User: The target is the ribonuclease P protein component from Planctomycetia: MVDPTSHRFGREKRIRKRAEFDRVYQSNVYVADEVLVVRGCRGETTRLGLSVSRKVGNAVERNRWKRRIREVFRLAYDRLPQGLDLVVRPRKGATCDFDLIASSLPLLAQRIARHLERTDG

The starting nanobody, numbered sequentially, is: QVQLQESGGGLVQPGGSLRLSCAASGSTSGIPSMGWYRQAPGKQRELVAAIYIFGLTNYADSVKGRFTISRDNAKNTVYLQMNSLKPEDTAVYYCTAKLWTAPTKYWGQGTQVTVSS

Computed backbone of the complex, before any changes:
């Protein structure tokens, strides 16, 4: 059995289909800090969708953001609340910094979970 | 403005243990990331361990299972418990901190750790 902490999480932890993104946006539940904006809704497991637009920068910059957010998601997975579909985008003007993303993503995921608990949704 | 002060370095025999401490002072309203880097003579500075919000940690492969990073948020202090020390761990160890207002990373002056018979 492969240790999940020893290599990348597979495609099953990614939100890929438009309908799935649309469902997250329809929840109208989001939180933000200096680094990220995170939208969320309930799901069966916790999954990551990325929304890194051309407004963030060129292709190199967008790919750097995607890579670092994915790496933080993998690192933090066992500490994230379970049962969430999360759509993550960089905050306007934020610096793509691994250490700041590593504190931002788990914090914002916790806030999403608390919002959803209050709505019993 | 953040100042970092390391302590706890020294000389230890192989297999021994040391505990490093690093206190942050100054404008320390919430520090999202603190950590330890090390640099051996003739080598590049490398990450040893980092600790983030909610106790999330990241370790270099070479120290996993032997070193433990922890923090006391009330004291703005980070600790590195180093067990089962090897001669290869000999280096100057630097405390680091990063504030939400990137890109500033703060560095301590460093503390020497020597693992030798």
């Amino acid at each position: 059995m492969v240790d999940p902490t020893s290599h990348r999480f597979g495609r099953e932890k990614r939100i890929r289909k438009r309908a799935e993104f649309d469902r997250v946006y329809q929840s109208n539940v989001y939180v933000a800090d200096e680094v990220l904006v995170v939208r969320g809704c309930r799901g069966e497991t916790t999954r990551l969708g990325l929304s890194v637009s051309r407004k963030v920068g060129n292709a190199v910059e967008r790919n750097r953001w995607k890579r670092r957010i994915r790496e933080v998601f993998r690192l933090a997975y066992d500490r994230l609340p379970q049962g969430l579909d999360l759509v993550v985008r960089p905050r306007k003007g934020a610096t793509c910094d691994f250490d700041l993303i590593a504190s931002s993503l788990p914090l914002l995921a916790q806030r999403i979970a608390r919002h959803l608990e209050r709505t019993d949704g | 403005q953040v100042q970092l002060q390391e302590s706890g370095g020294g000389l230890v025999q192989p297999g021994g243990s040391l505990r490093l401490s690093c206190a942050a002072s100054g404008s320390t309203s919430g520090i999202p990331s603190m950590g330890w880097y090390r640099q051996a003579p003739g080598k590049q500075r490398e990450l040893v361990a980092a600790i983030y919000i909610f106790g999330l940690t990241n370790y270099a492969d070479s120290v996993k299972g032997r070193f433990t990073i922890s923090r006391d948020n009330a004291k703005n202090t980070v600790y590195l418990q180093m067990n089962s020390l090897k001669p290869e761990d000999t280096a100057v160890y630097y405390c680091t901190a990063k504030l939400w207002t990137a890109p500033t990373k703060y560095w301590g002056q460093g503390t020497q750790v020597t693992v030798s018979s």

Model: All structures and outcomes here are computed predictions, not laboratory measurements.

User: Can P32A with I53A be regarded as beneficial for engaging the target?

Model: Yes, highly beneficial in the prediction, and this becomes the reference. Both positions, in CDR1 and CDR2, keep their backbone hydrogen bonds to target Ser103, though Pro32's contact with target Leu100 disappears. Smaller side chains may let the loops settle closer, but neither substitution can be credited alone.

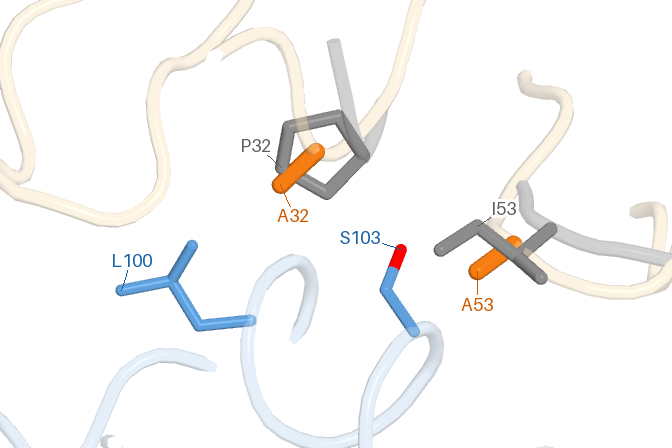
P32A and I53A near target Leu100 and Ser103, with old side chains gray, new ones orange and target residues blue. These views use one predicted model apiece and draw its polar contacts as dashes; the discussion ignores those that don't recur across predictions.

User: Is binding enhanced by S33N, Y52I and A53S?

Model: No, predicted binding is greatly diminished, with no reliable pose. In CDR2, Tyr52 hydrogen-bonds to target Asp99 and rests against Ala102 and Ser103. Isoleucine lacks its hydroxyl and ring, a plausible cause among the three changes.

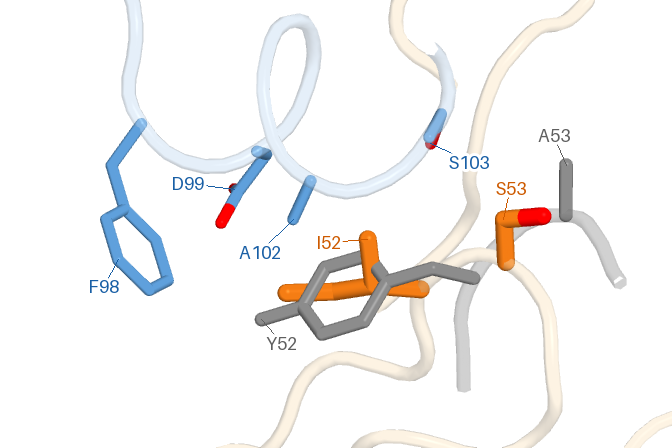
Y52I and A53S beside target Phe98, Asp99, Ala102 and Ser103.

User: What do A53S, N58R and K98A do to binding?

Model: Decline, as modelled. Removing CDR3's Lys98 breaks its salt bridges with target Asp97 and Asp99, although binder Lys105 picks up Asp97. Ser53 loses hold of target Ser103, and position 58 trades target Leu75 for Phe98.

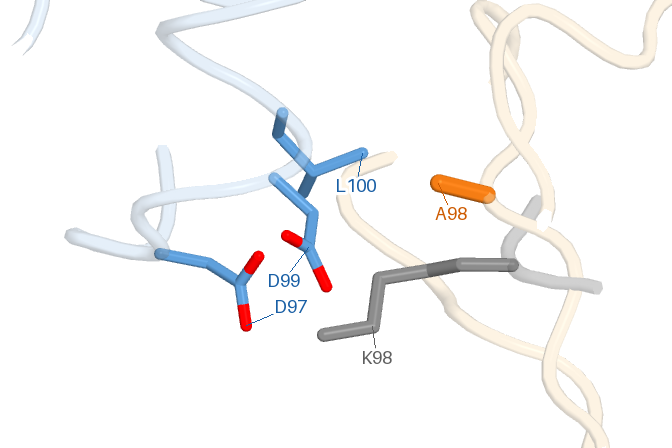
K98A beside target Asp97, Asp99 and Leu100.

User: Do A53S and W100Q leave binding better or worse than the reference?

Model: Much worse, by prediction. Ser53 hydrogen-bonds to target Ser103 this time, so suspicion falls on CDR3. Trp100 covers target Val35, Ser103 and Ser104, whereas the smaller, polar glutamine only grazes nearby residues.

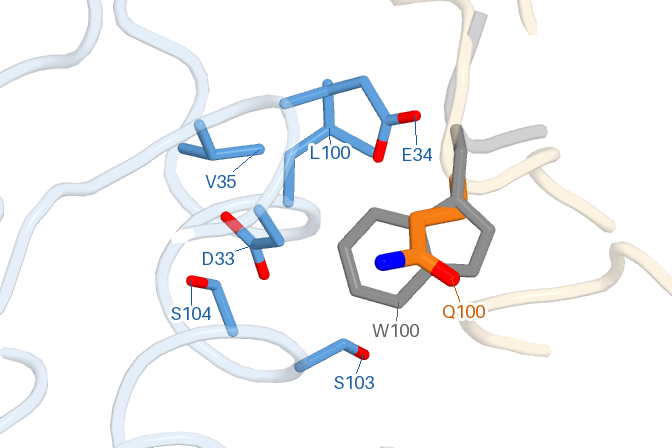
W100Q among target Asp33, Glu34, Val35, Leu100, Ser103 and Ser104.

User: Are A32E and L56V beneficial together?

Model: No, they are predicted to be very detrimental, leaving no dependable pose. CDR2's Leu56 nestles among target Leu75, Ala76, Arg79 and Ala102. Valine may be too short for that patch, while Glu32 brings bulk and negative charge near target Asp99.

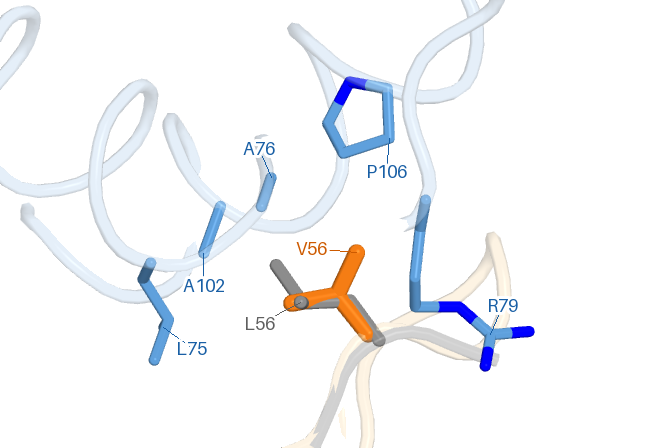
L56V overlaid on the reference pose, with target Leu75, Ala76, Arg79, Ala102 and Pro106.

User: Do G55Q, N58S and W100R enhance binding?

Model: No, computed binding falls steeply. Arg100 merely skims the target where tryptophan lay against it, Ser58 loses target Leu75, and Gln55 adds little. Binder Ser33 gains a hydrogen bond to target Asp99, but Tyr52 loses its own.

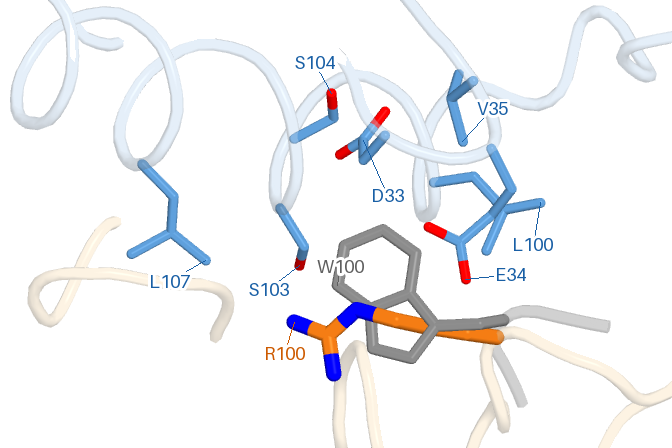
W100R with target Glu34, Val35, Leu100, Ser103, Ser104 and Leu107.

User: What is the verdict on A32D, Y52N and K98L?

Model: Decline, and the predicted drop is large, with no settled pose. Tyr52 and Lys98 both engage target Asp99. Replacing them while adding a negative charge nearby probably spoils the match to this acidic patch.

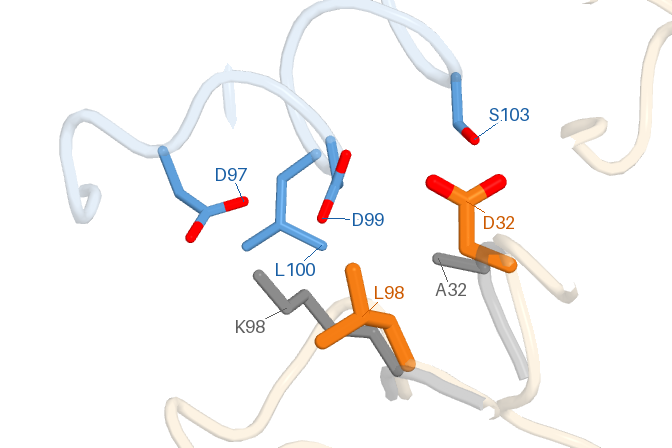
K98L and A32D overlaid on the reference pose, with target Asp97, Asp99, Leu100 and Ser103.

User: Is A32Y alone better or worse than the reference?

Model: Far worse in the model, which cannot place the binder reliably. Ala32 binds target Ser103 through its backbone, and such a close approach probably leaves no room for tyrosine.

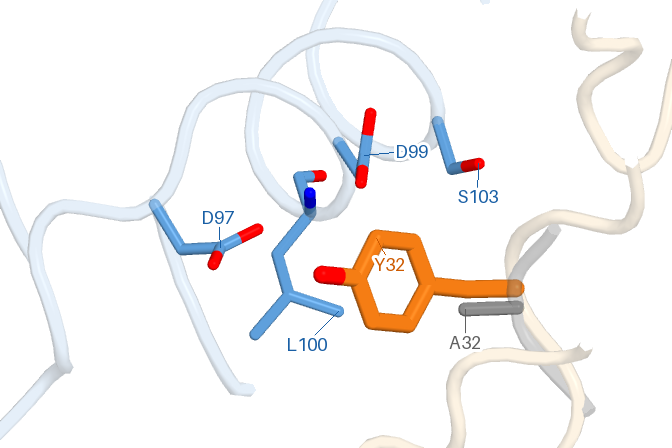
A32Y overlaid on the reference pose, with target Asp97, Asp99, Leu100 and Ser103.

User: Can Y52Q, A53K and W100Y be considered beneficial?

Model: No, the prediction is strongly detrimental, without a trustworthy pose. All three original residues touch target Ser103. Changing both aromatics and lengthening position 53 may disrupt that cluster, so this says little about Tyr100 alone.

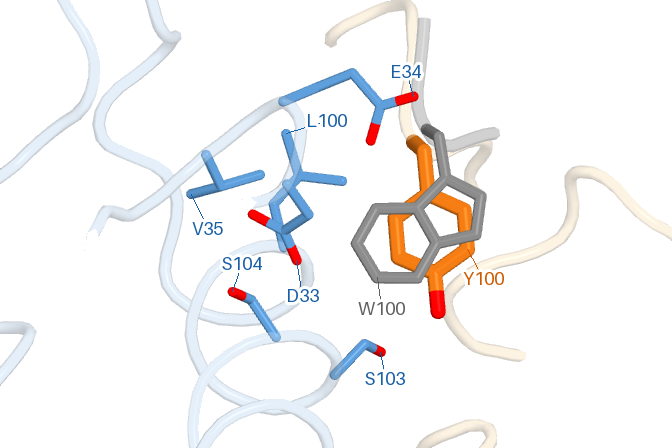
W100Y near target Asp33, Glu34, Val35, Leu100, Ser103 and Ser104.

User: Is binding enhanced by Y52T, F54W and P103R?

Model: No, it is expected to be sharply diminished, and the pose is uncertain. Threonine is likely too short to replace Tyr52, and tryptophan may crowd target Pro106 and Gln110, where Phe54 sits. Binder Pro103 makes only glancing contact.

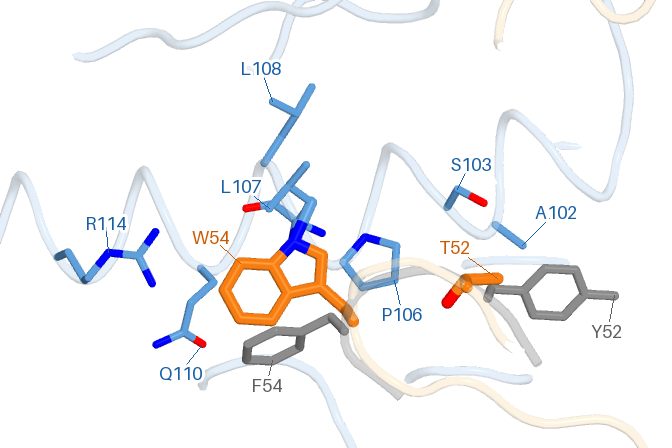
F54W and Y52T with target Ala102, Ser103, Pro106, Leu107 and Gln110.

User: Describe the binding consequence of F54L.

Model: Improvement, as predicted, making this the reference. Leu54 in CDR2 keeps the backbone hydrogen bond to target Arg79 and the contacts with Pro106 and Gln110, and adds Leu107. Its branched side chain seems to fit this helix face better than a flat ring.

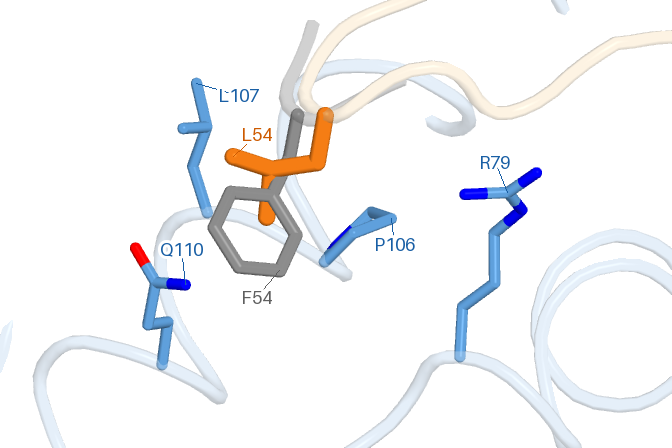
F54L with target Arg79, Pro106, Leu107 and Gln110.

User: Do L56M and L99R leave binding better or worse?

Model: Worse, computationally. Met56 touches the same target residues as leucine, and CDR3's position 99 still only brushes target Leu100. The contacts do not explain the decline.

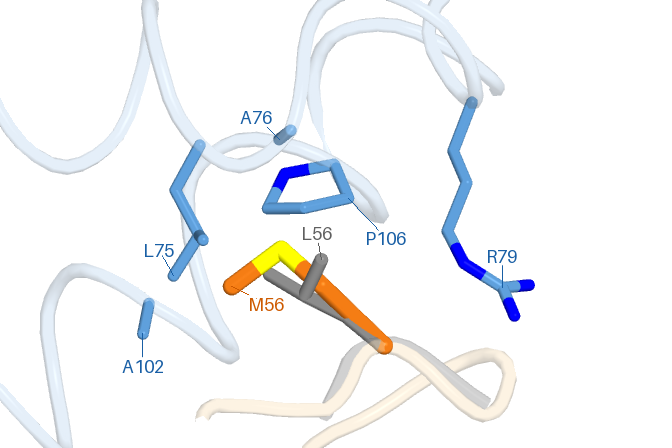
L56M with target Leu75, Ala76, Arg79, Ala102 and Pro106.

User: Can L56Q with L99I be regarded as beneficial?

Model: No, it is modelled as very detrimental. Gln56 leaves target Leu75, Ala76, Arg79 and Ala102 for Pro106, suggesting that a polar amide suits the largely nonpolar patch poorly. Ile99 stays marginal, and binder Lys98 loses contact with target Leu100.

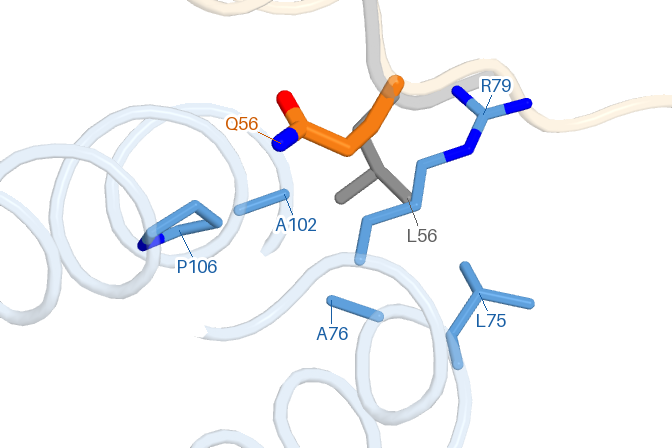
L56Q near target Leu75, Ala76, Arg79, Ala102 and Pro106.

User: Do S33N, Y52M and L54F enhance binding?

Model: No, predicted binding is much diminished, and no convincing pose emerges. Phe54 docked in earlier designs, so the likelier causes are Asn33 or Met52, which cannot reproduce tyrosine's hydrogen bond to target Asp99.

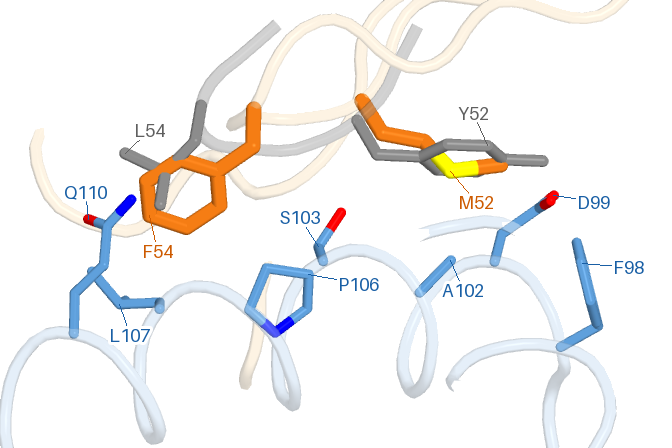
L54F and Y52M with target Phe98, Asp99, Ala102, Ser103, Pro106, Leu107 and Gln110.

User: What follows from S33L?

Model: Decline, the model says. CDR1's Ser33 lightly touches target Asp99 and Ser103, while leucine presses against Asp99. Covering a carboxylate with a greasy side chain probably costs more than the contact gains.

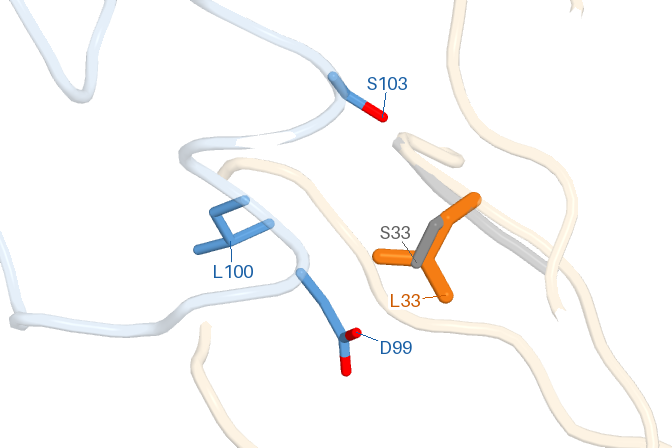
S33L beside target Asp99, Leu100 and Ser103.

User: Are G55D, L99F and T101R better or worse than the reference?

Model: Better by prediction, and all three are carried forward. CDR3's Thr101 had no stable contact, but Arg101 forms a salt bridge with target Glu34. Binder Tyr52 and Trp100 add contacts with target Phe98 and Leu100, respectively. However, position 55 loses its backbone hydrogen bond to target Arg79, binder Lys98 loses its Asp99 salt bridge, and Phe99 stays peripheral. The new charge pair is a plausible but unisolated cause.

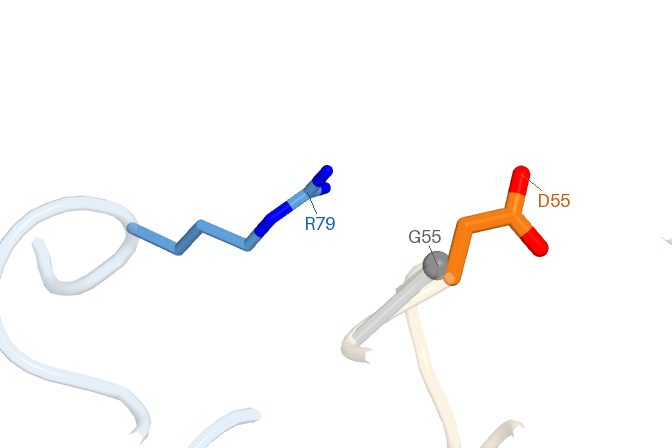
G55D beside target Arg79.

User: Are S33Y, L54I and F99I beneficial?

Model: No, they are computed to be highly detrimental. Tyr33 hydrogen-bonds to target Asp99, but binder Lys98 loses that contact and Tyr52 loses target Phe98, perhaps through crowding. Ile54 misses target Leu107, and Ile99 remains marginal.

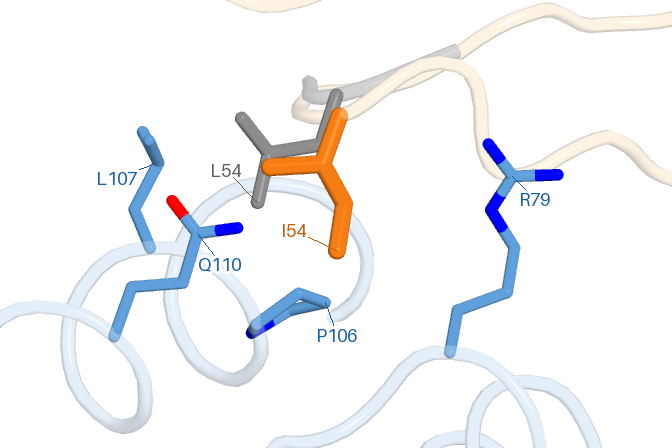
L54I with target Arg79, Pro106, Leu107 and Gln110.

User: Is binding enhanced by S33D?

Model: No, it is greatly diminished in the prediction. Asp33 puts a negative charge beside target Asp99, and the two probably repel. Binder Lys98 and Tyr52 also lose their respective contacts with target Asp99 and Phe98.

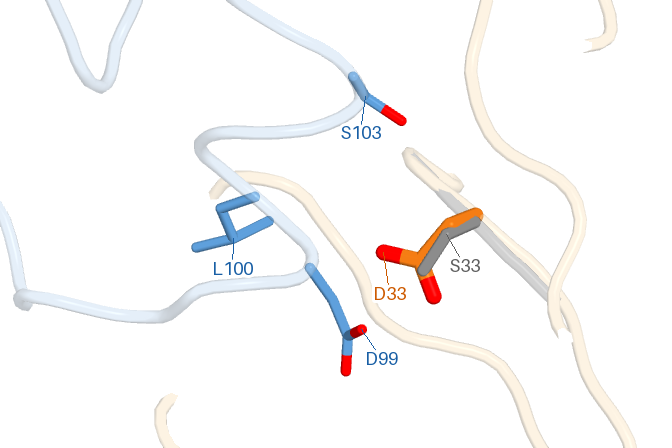
S33D beside target Asp99, Leu100 and Ser103.

User: Give a verdict on S33R with L56K.

Model: Decline, predicted to be severe, with no credible pose. Arg33 could complement target Asp99 but may be too large, while Lys56 puts positive charge into the nonpolar patch beside target Arg79.

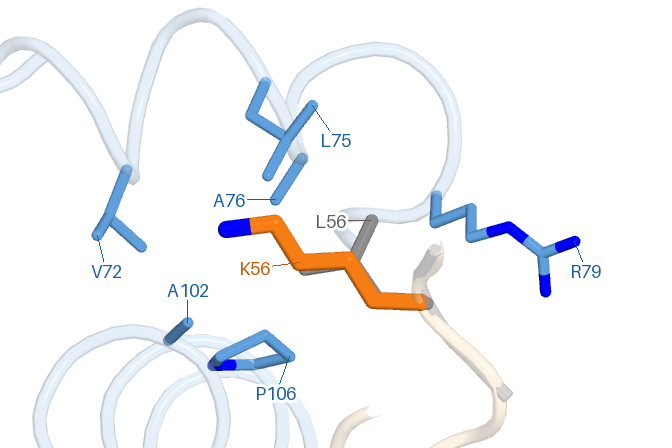
L56K overlaid on the reference pose, with target Val72, Leu75, Ala76, Arg79, Ala102 and Pro106.

User: Which design is best overall, and what does this target want?

Model: The round 16 design, carrying P32A, I53A, F54L, G55D, L99F and T101R, has a confidently modelled interface and is predicted to bind far better than the start: QVQLQESGGGLVQPGGSLRLSCAASGSTSGIASMGWYRQAPGKQRELVAAIYALDLTNYADSVKGRFTISRDNAKNTVYLQMNSLKPEDTAVYYCTAKFWRAPTKYWGQGTQVTVSS

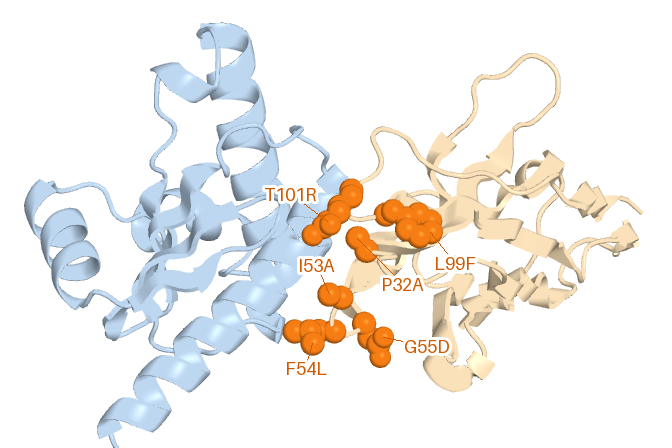
The final complex, with the target pale blue, the binder pale orange and side chains differing from the start as orange spheres.

The predictions favor small residues around target Ser103: alanine at binder positions 32 and 53, bonding through their backbones, and serine at 33. They favor Leu54 against target Pro106, Leu107 and Gln110, and Leu56 against target Leu75, Ala76 and Arg79, with Asn58 also touching Leu75. Binder Tyr52 supplies a ring and a hydrogen bond to target Asp99, while Trp100 covers target Val35, Leu100, Ser103 and Ser104. Positive side chains meet the target's acids, with binder Lys98, Arg101 and Lys105 pairing with Asp97, Glu34 and Asp99, respectively.

The predictions disfavor bulk at binder positions 32 and 33, negative charge near target Asp99, polar residues at binder position 56, and replacing Tyr52 or Trp100, though the evidence for 52, 56 and 100 comes only from combined substitutions.